# Nanobody substitutions against a bacterial DNA base-flipping protein

A tryptophan near the end of the target's chain is the most distinctive residue of this site. It sits in a loop with a nearby tyrosine, beside a helix that presents both aliphatic and polar side chains. The target is a bacterial DNA base-flipping protein, and we follow a ranked series of variants of a nanobody (VHH) designed against it. All structures and binding effects here come from computation, not from measurement.

Target sequence: MDNHDSFPQRVYQIVAAIPEGYVTTYGEIAALAGSPRAARQVGGVLKRLPEGSRLPWHRVVNRQGVISLTGPDLQRQRQALLSEGVMVSGDGHIDMLRYRWRY

Starting nanobody: EVQLVESGGGLVQPGGSLRLSCAASGRTSSIVVMAWYRQAPGKGRELVAGILRIGILFYADSVKGRFTISRDNAKNTLYLQMNSLRPEDTAVYYCAAIVFYPDGDNPYADNVSTYWGQGTLVTVSS

Numbering is sequential along each chain and follows no antibody scheme. CDR1, CDR2 and CDR3 are the binder's variable loops.

In the starting model, binder V32, V33, L52, I54 and I98 cover the target helix carrying Q13, I14, A16 and A17. Binder F58 rests against the tryptophan, target W101, and its neighbour Y103. Binder L47 meets target P19, binder I56 meets target L32, and binder R53 forms a salt bridge with target D5. CDR3 also reaches target Y12 and the target loop from S53 to L55. Each mutant is built on and compared with the current lead, which at first is this starting design.

## L52->Y and F58->M

For the L52->Y and F58->M mutant, the predicted verdict is an impaired binder. In CDR2 of the current lead, L52 lies against target I14 and A17, and F58 against target W101 and Y103. Tyrosine may crowd the helix, while methionine gives up an aromatic ring. The mutant cannot be placed reliably, so we cannot tell which matters more. Neither is kept.

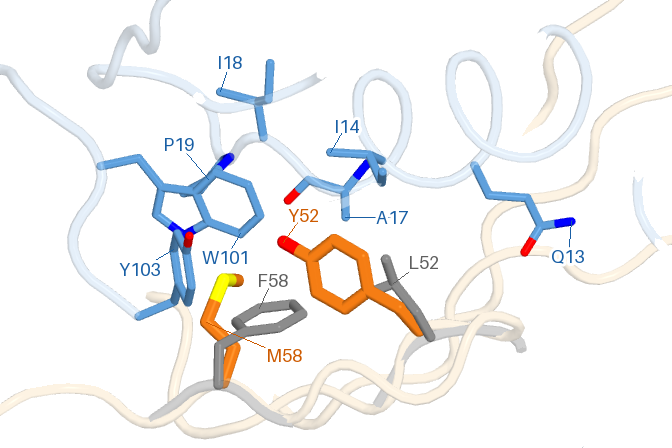
L52->Y and F58->M are laid onto the earlier design's pose, with old side chains gray, new ones orange, and target residues including I14, A17, W101 and Y103 blue. These views use one predicted model apiece and draw its polar contacts as dashes; some don't hold up in repeat predictions, and the text doesn't count them.

## F58->Y

With F58->Y alone, the direction of predicted binding is downward. The substitution adds only a hydroxyl to the ring that meets target W101 and Y103. No dependable pose emerges, but a reasonable inference is that this patch has no room or no hydrogen-bond partner for it. The binder keeps F58.

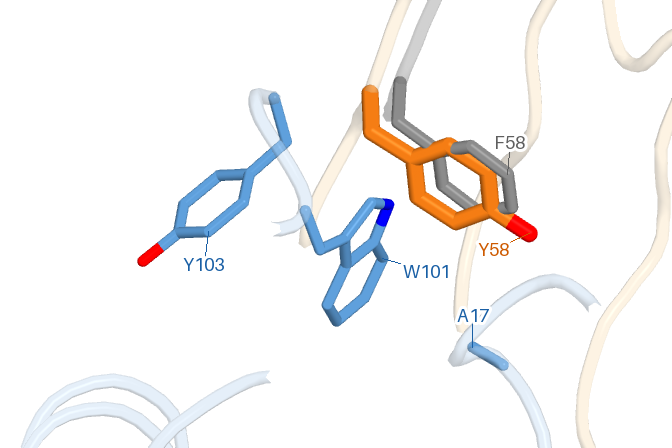
F58->Y is shown beside target A17, W101 and Y103.

## V32->I

If we introduce V32->I, we expect tighter binding. This CDR1 position leans on target Q13 both before and after gaining a carbon. Around it, binder L52 now touches Q13, binder R53 makes a backbone hydrogen bond with the same glutamine, and binder I54 reaches target R10, although binder V33 draws back from target A17. The larger side chain may help settle CDR2 against the helix. This mutant becomes the current lead.

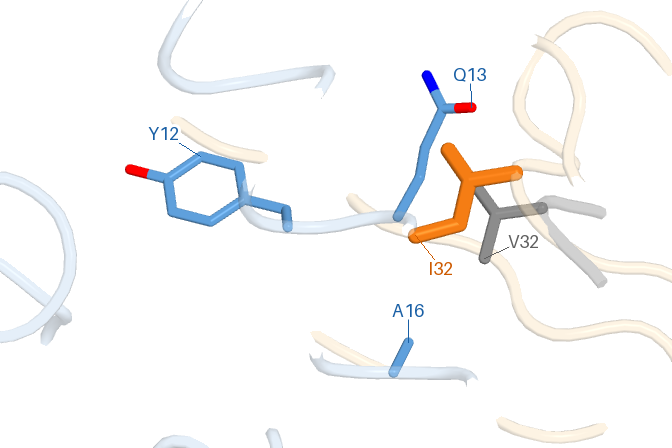
V32->I is shown with target Y12, Q13 and A16.

## V33->L and I54->S

The predicted affinity of the V33->L and I54->S mutant comes out far behind the current lead. Binder V33 in CDR1 only grazes target Q13 and A16, whereas binder I54 in CDR2 nestles against target R10, Q13 and I14. Serine would remove most of that hydrophobic surface, and leucine might crowd the helix. With no trustworthy pose, both explanations remain open. Both substitutions are dropped.

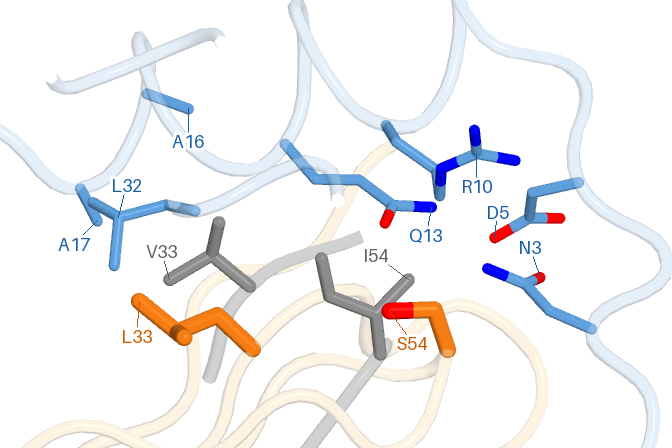
I54->S and V33->L appear with target residues including R10, Q13, A16 and A17.

## I98->W

Modelling I98->W suggests much poorer binding to the target. Binder I98, at the start of CDR3, sits against target A16. Contact with so small a residue brings the binder close to the helix backbone, probably too close for an indole ring, though the mutant yields no clear pose to show this. Isoleucine stays.

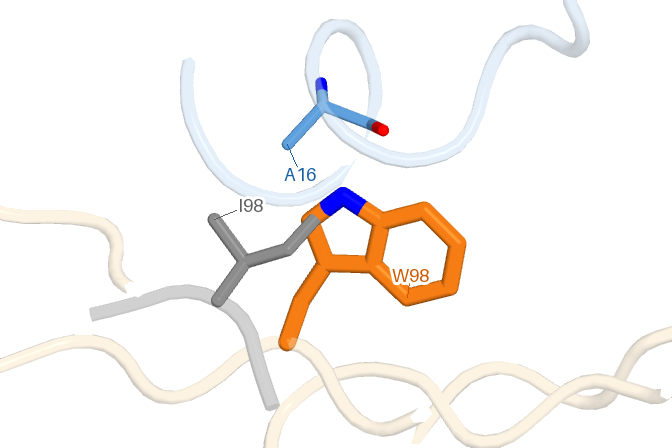
I98->W is shown next to target A16.

## I32->N and N111->L

With I32->N and N111->L, the binder is predicted to rank far below the current lead. Binder I32 rests on target Q13, and N111 in CDR3 hydrogen bonds to target S53. The first substitution makes a packing residue polar, and the second removes a side chain able to hydrogen bond. Either could be costly, and the new contacts are uncertain. Neither is carried forward.

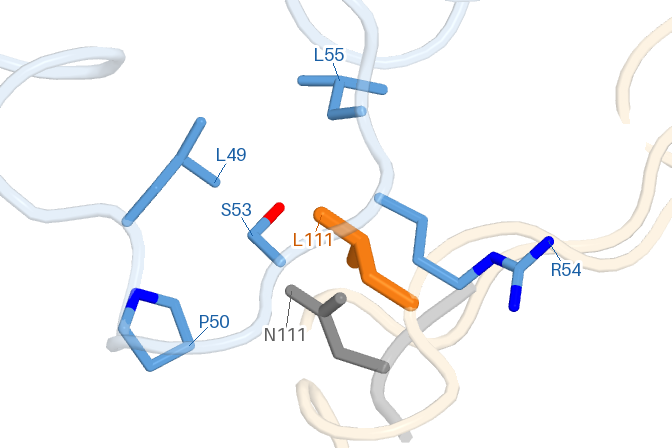
N111->L is shown with target L49, P50, S53, R54 and L55.

## V33->N and N111->L

The computed verdict on V33->N with N111->L is a weaker binder. Leucine again replaces the asparagine that bonds to target S53, while an amide replaces the valine lightly touching target Q13 and A16. No reliable placement results. The repeated loss casts suspicion on N111->L, but both mutants also alter CDR1, so it is not isolated. The current lead stands.

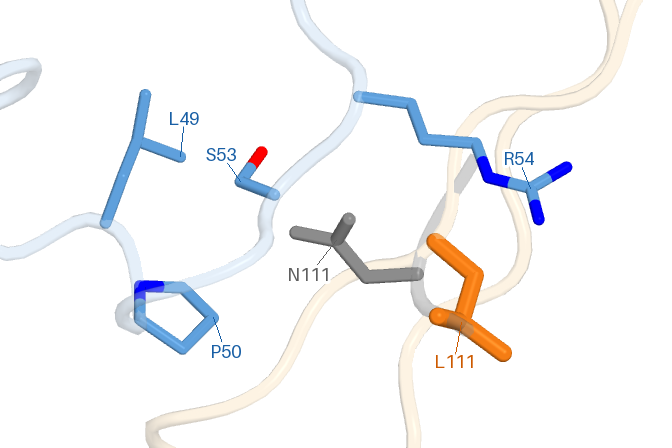
N111->L appears beside target L49, P50, S53 and R54.

## V33->M and R53->D

For V33->M with R53->D, predicted binding moves steeply downward. Binder R53 in CDR2 pairs with the negative charge of target D5, so an aspartate there would be expected to turn attraction into repulsion. Methionine also adds length near target Q13 and A16. Charge reversal is a plausible cause, but the mutant's position is unresolved and methionine may contribute. We keep neither.

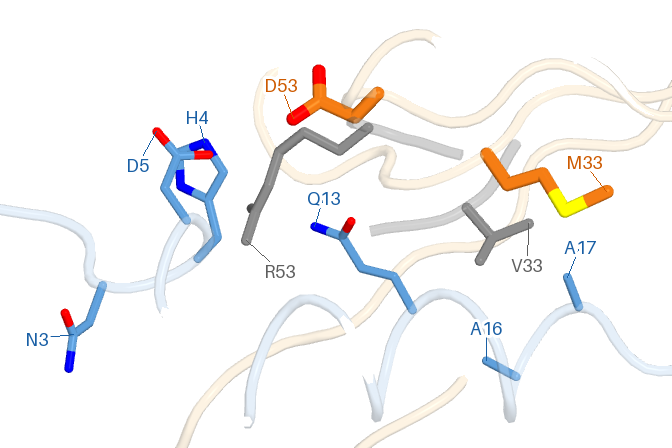
R53->D and V33->M are shown with target residues including D5, Q13, A16 and A17.

## R53->S

If we introduce R53->S, the prediction is looser binding. Serine could in principle keep the backbone hydrogen bond to target Q13, but it cannot form the salt bridge with target D5. Although its pose is uncertain, this single substitution supports the inference that arginine's charge and reach are useful. The binder retains R53.

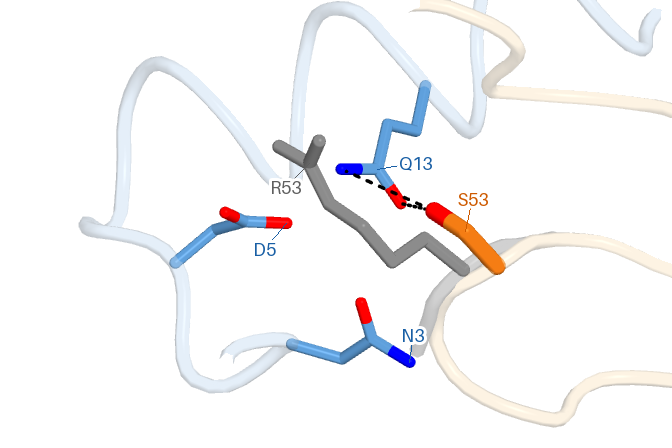
R53->S is shown with target N3, D5 and Q13.

## Y108->H and V112->I

Set against the current lead, the modelled affinity of the Y108->H and V112->I mutant comes out ahead. Both positions are in CDR3. Binder V112 touches target L55, and isoleucine extends that contact to target R54. Binder Y108 has no lasting contact, and histidine only brushes target P50.

Elsewhere, binder P107 gains contact with target Y12 and L49, and binder D105 hydrogen bonds to target S6. Binder I54 loses its packing with target Q13, as does binder F100 with target L55. Fuller packing and a resettled loop could each explain the gain. Both substitutions enter the current lead.

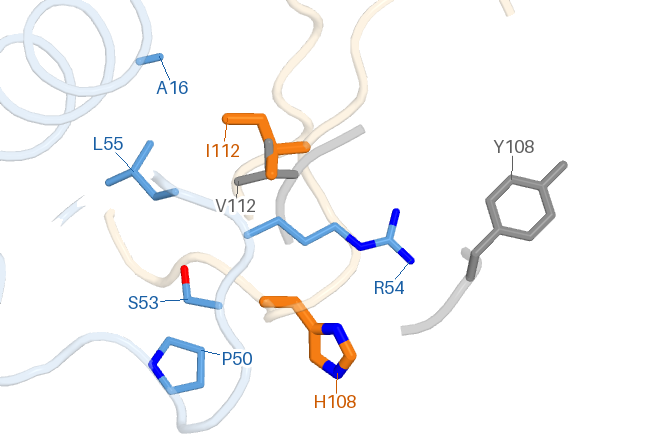
V112->I and Y108->H appear with target A16, P50, S53, R54 and L55.

## A109->Q and S113->Y

Modelling A109->Q with S113->Y suggests poorer binding. In CDR3, A109 skims the target loop around P50 and S53, and S113 skims target R54. Neither larger replacement finds a steady partner. Binder I54 regains target Q13, but binder D105 loses target S6, and binder P107 loses target Y12 and L49. The added bulk seems to disturb how CDR3 lies, and the pair is set aside.

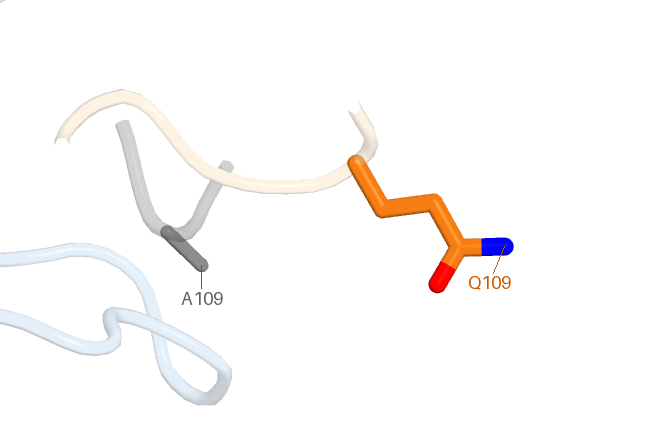
A109->Q is shown with the old binder laid onto the new pose and no target residue near enough to draw.

## F58->I and I112->W

With F58->I and I112->W, the mutant's predicted binding ranks below that of the current lead. Binder I58 still meets target W101 and Y103 but lacks the contact that phenylalanine now makes with target A17. Binder W112 makes a backbone hydrogen bond to target R54, yet gives up isoleucine's packing against target R54 and L55. The bond from binder D105 to target S6 also disappears. Shape appears to matter as well as hydrophobicity, and neither substitution is kept.

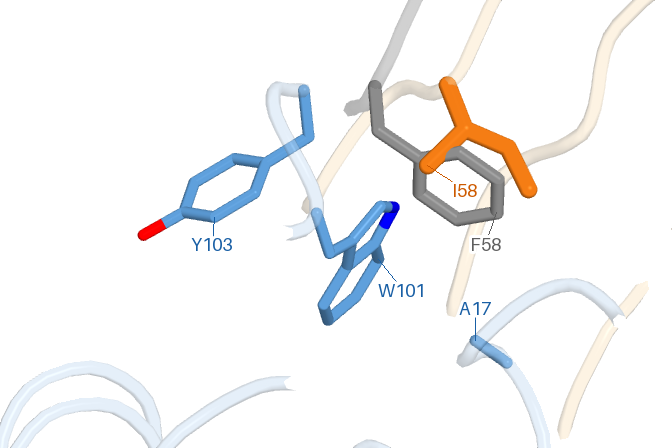
F58->I is shown beside target A17, W101 and Y103.

## I56->V and I112->Q

For I56->V with I112->Q, the predicted verdict is a severely impaired binder. Valine shortens the CDR2 side chain that meets target L32. Glutamine puts a polar amide where binder I112 lies against target R54 and L55, and burying an amide against leucine is generally unfavourable. The mutant has no credible pose, and this comparison cannot separate the two effects. The current lead is unchanged.

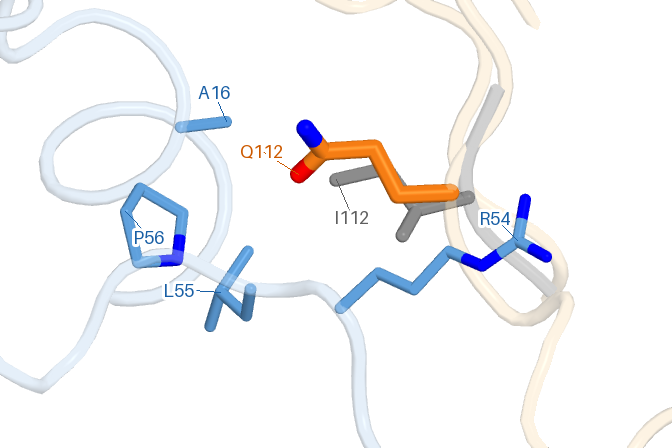
I112->Q is shown with target A16, R54, L55 and P56.

## L52->R and F58->Y

The direction of computed binding for L52->R with F58->Y is sharply downward. Binder L52 covers target Q13, I14 and A17, while binder F58 spans target A17, W101 and Y103. The new contacts cannot be assigned. F58->Y alone gives a smaller loss on the starting design, which suggests that arginine adds its own penalty, perhaps by forcing a long, charged group onto a mostly nonpolar patch. Both are discarded.

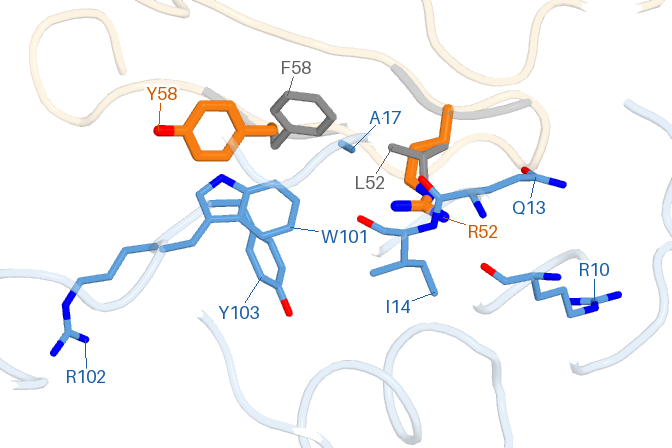
L52->R and F58->Y are laid onto the earlier design's pose, near target residues including Q13, I14, A17, W101 and Y103.

## L52->I and D110->P

If we introduce L52->I and D110->P, we expect tighter binding. Binder I52 keeps leucine's partners, target Q13, I14 and A17. In CDR3, D110 by now scarcely reaches target R54, whereas proline settles against target Y12, L49 and P50 and makes a backbone hydrogen bond to target S53.

Binder N111, I112 and S113 gain hydrogen bonds with target R54. Meanwhile binder P107 leaves target Y12 and L49, and binder D105 releases target S6. The new proline may stiffen the loop as it takes over this hydrophobic patch, but L52->I could share the credit. This pair defines the current lead.

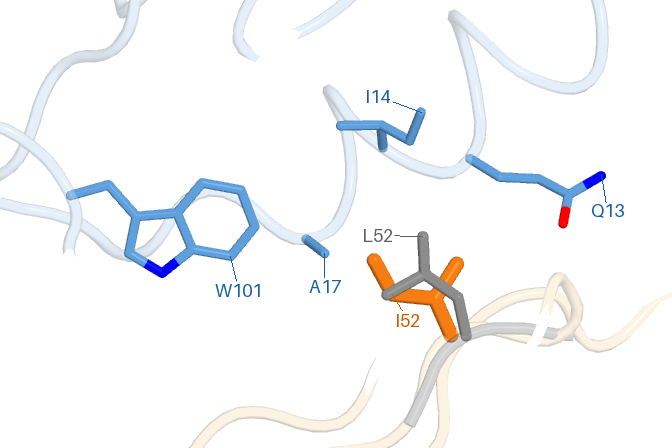
L52->I is shown with target Q13, I14, A17 and W101.

## I56->V and F100->L

The predicted affinity of the I56->V and F100->L mutant comes out ahead of the current lead. Binder I56 touches target I14 and L32, and valine keeps only L32. In CDR3, leucine preserves phenylalanine's contact with target Y12. Target R54 gains a hydrogen bond from binder Y101 and packing from binder N111, so the smaller side chains may let CDR3 seat better. Both are kept, though neither can be credited alone. Since valine is tolerated here, I112->Q is the likelier cause of the earlier loss involving I56->V.

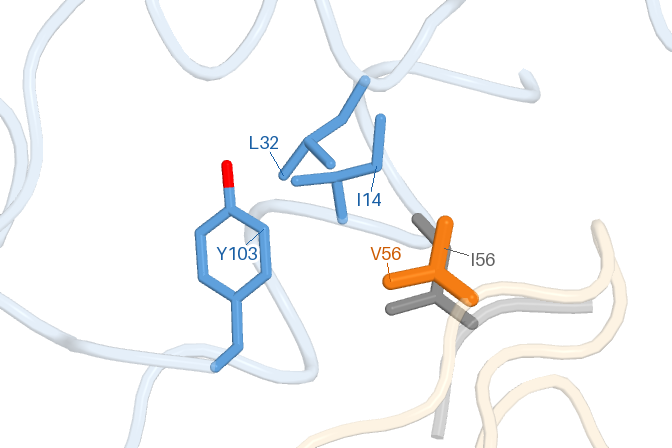
I56->V is shown with target I14, L32 and Y103.

## The resulting design

The best design of the series carries V32->I, L52->I, I56->V, F100->L, Y108->H, D110->P and V112->I. Its predicted binding is far better than that of the start, and its interface is modelled with confidence.

Final nanobody: EVQLVESGGGLVQPGGSLRLSCAASGRTSSIIVMAWYRQAPGKGRELVAGIIRIGVLFYADSVKGRFTISRDNAKNTLYLQMNSLRPEDTAVYYCAAIVLYPDGDNPHAPNISTYWGQGTLVTVSS

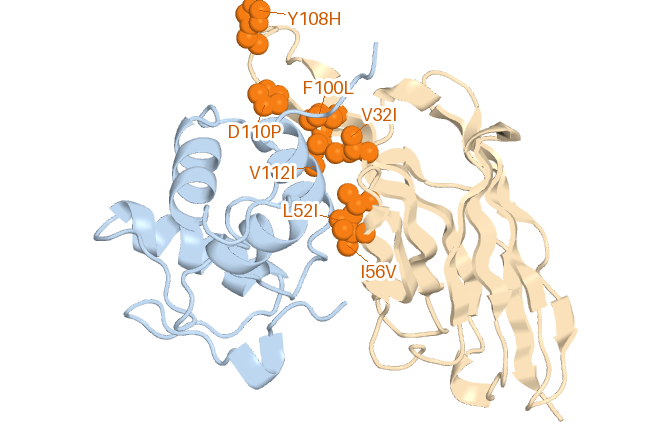
The whole final complex shows the target in pale blue and the binder in pale orange, with side chains that differ from the start as orange spheres.

## What this target wants from a binder

Along the target helix from R10 to A17, the predictions favor branched aliphatic side chains, with isoleucine at binder positions 32, 52, 54 and 98 and valine at 33. They favor phenylalanine at binder 58 against target W101 and Y103, and arginine at binder 53 opposite target D5. Valine at binder 56 suffices for target L32.

In CDR3, the favored design sets L100 against target Y12, P110 against target Y12 and L49, and I112 against target A16, R54 and L55. Binder Y101, N111 and the backbone of I112 supply hydrogen bonds to target R54.

The clearest things to avoid on the binder are a ring hydroxyl at 58, tryptophan at 98 and loss of the arginine at 53. Paired substitutions also argue, less directly, against polar residues at 32, 54 and 112, leucine at 111, and bulky replacements at 52, 109, 112 and 113. Overall, the predictions favor closely fitted, medium-sized hydrophobic side chains with the salt bridge preserved.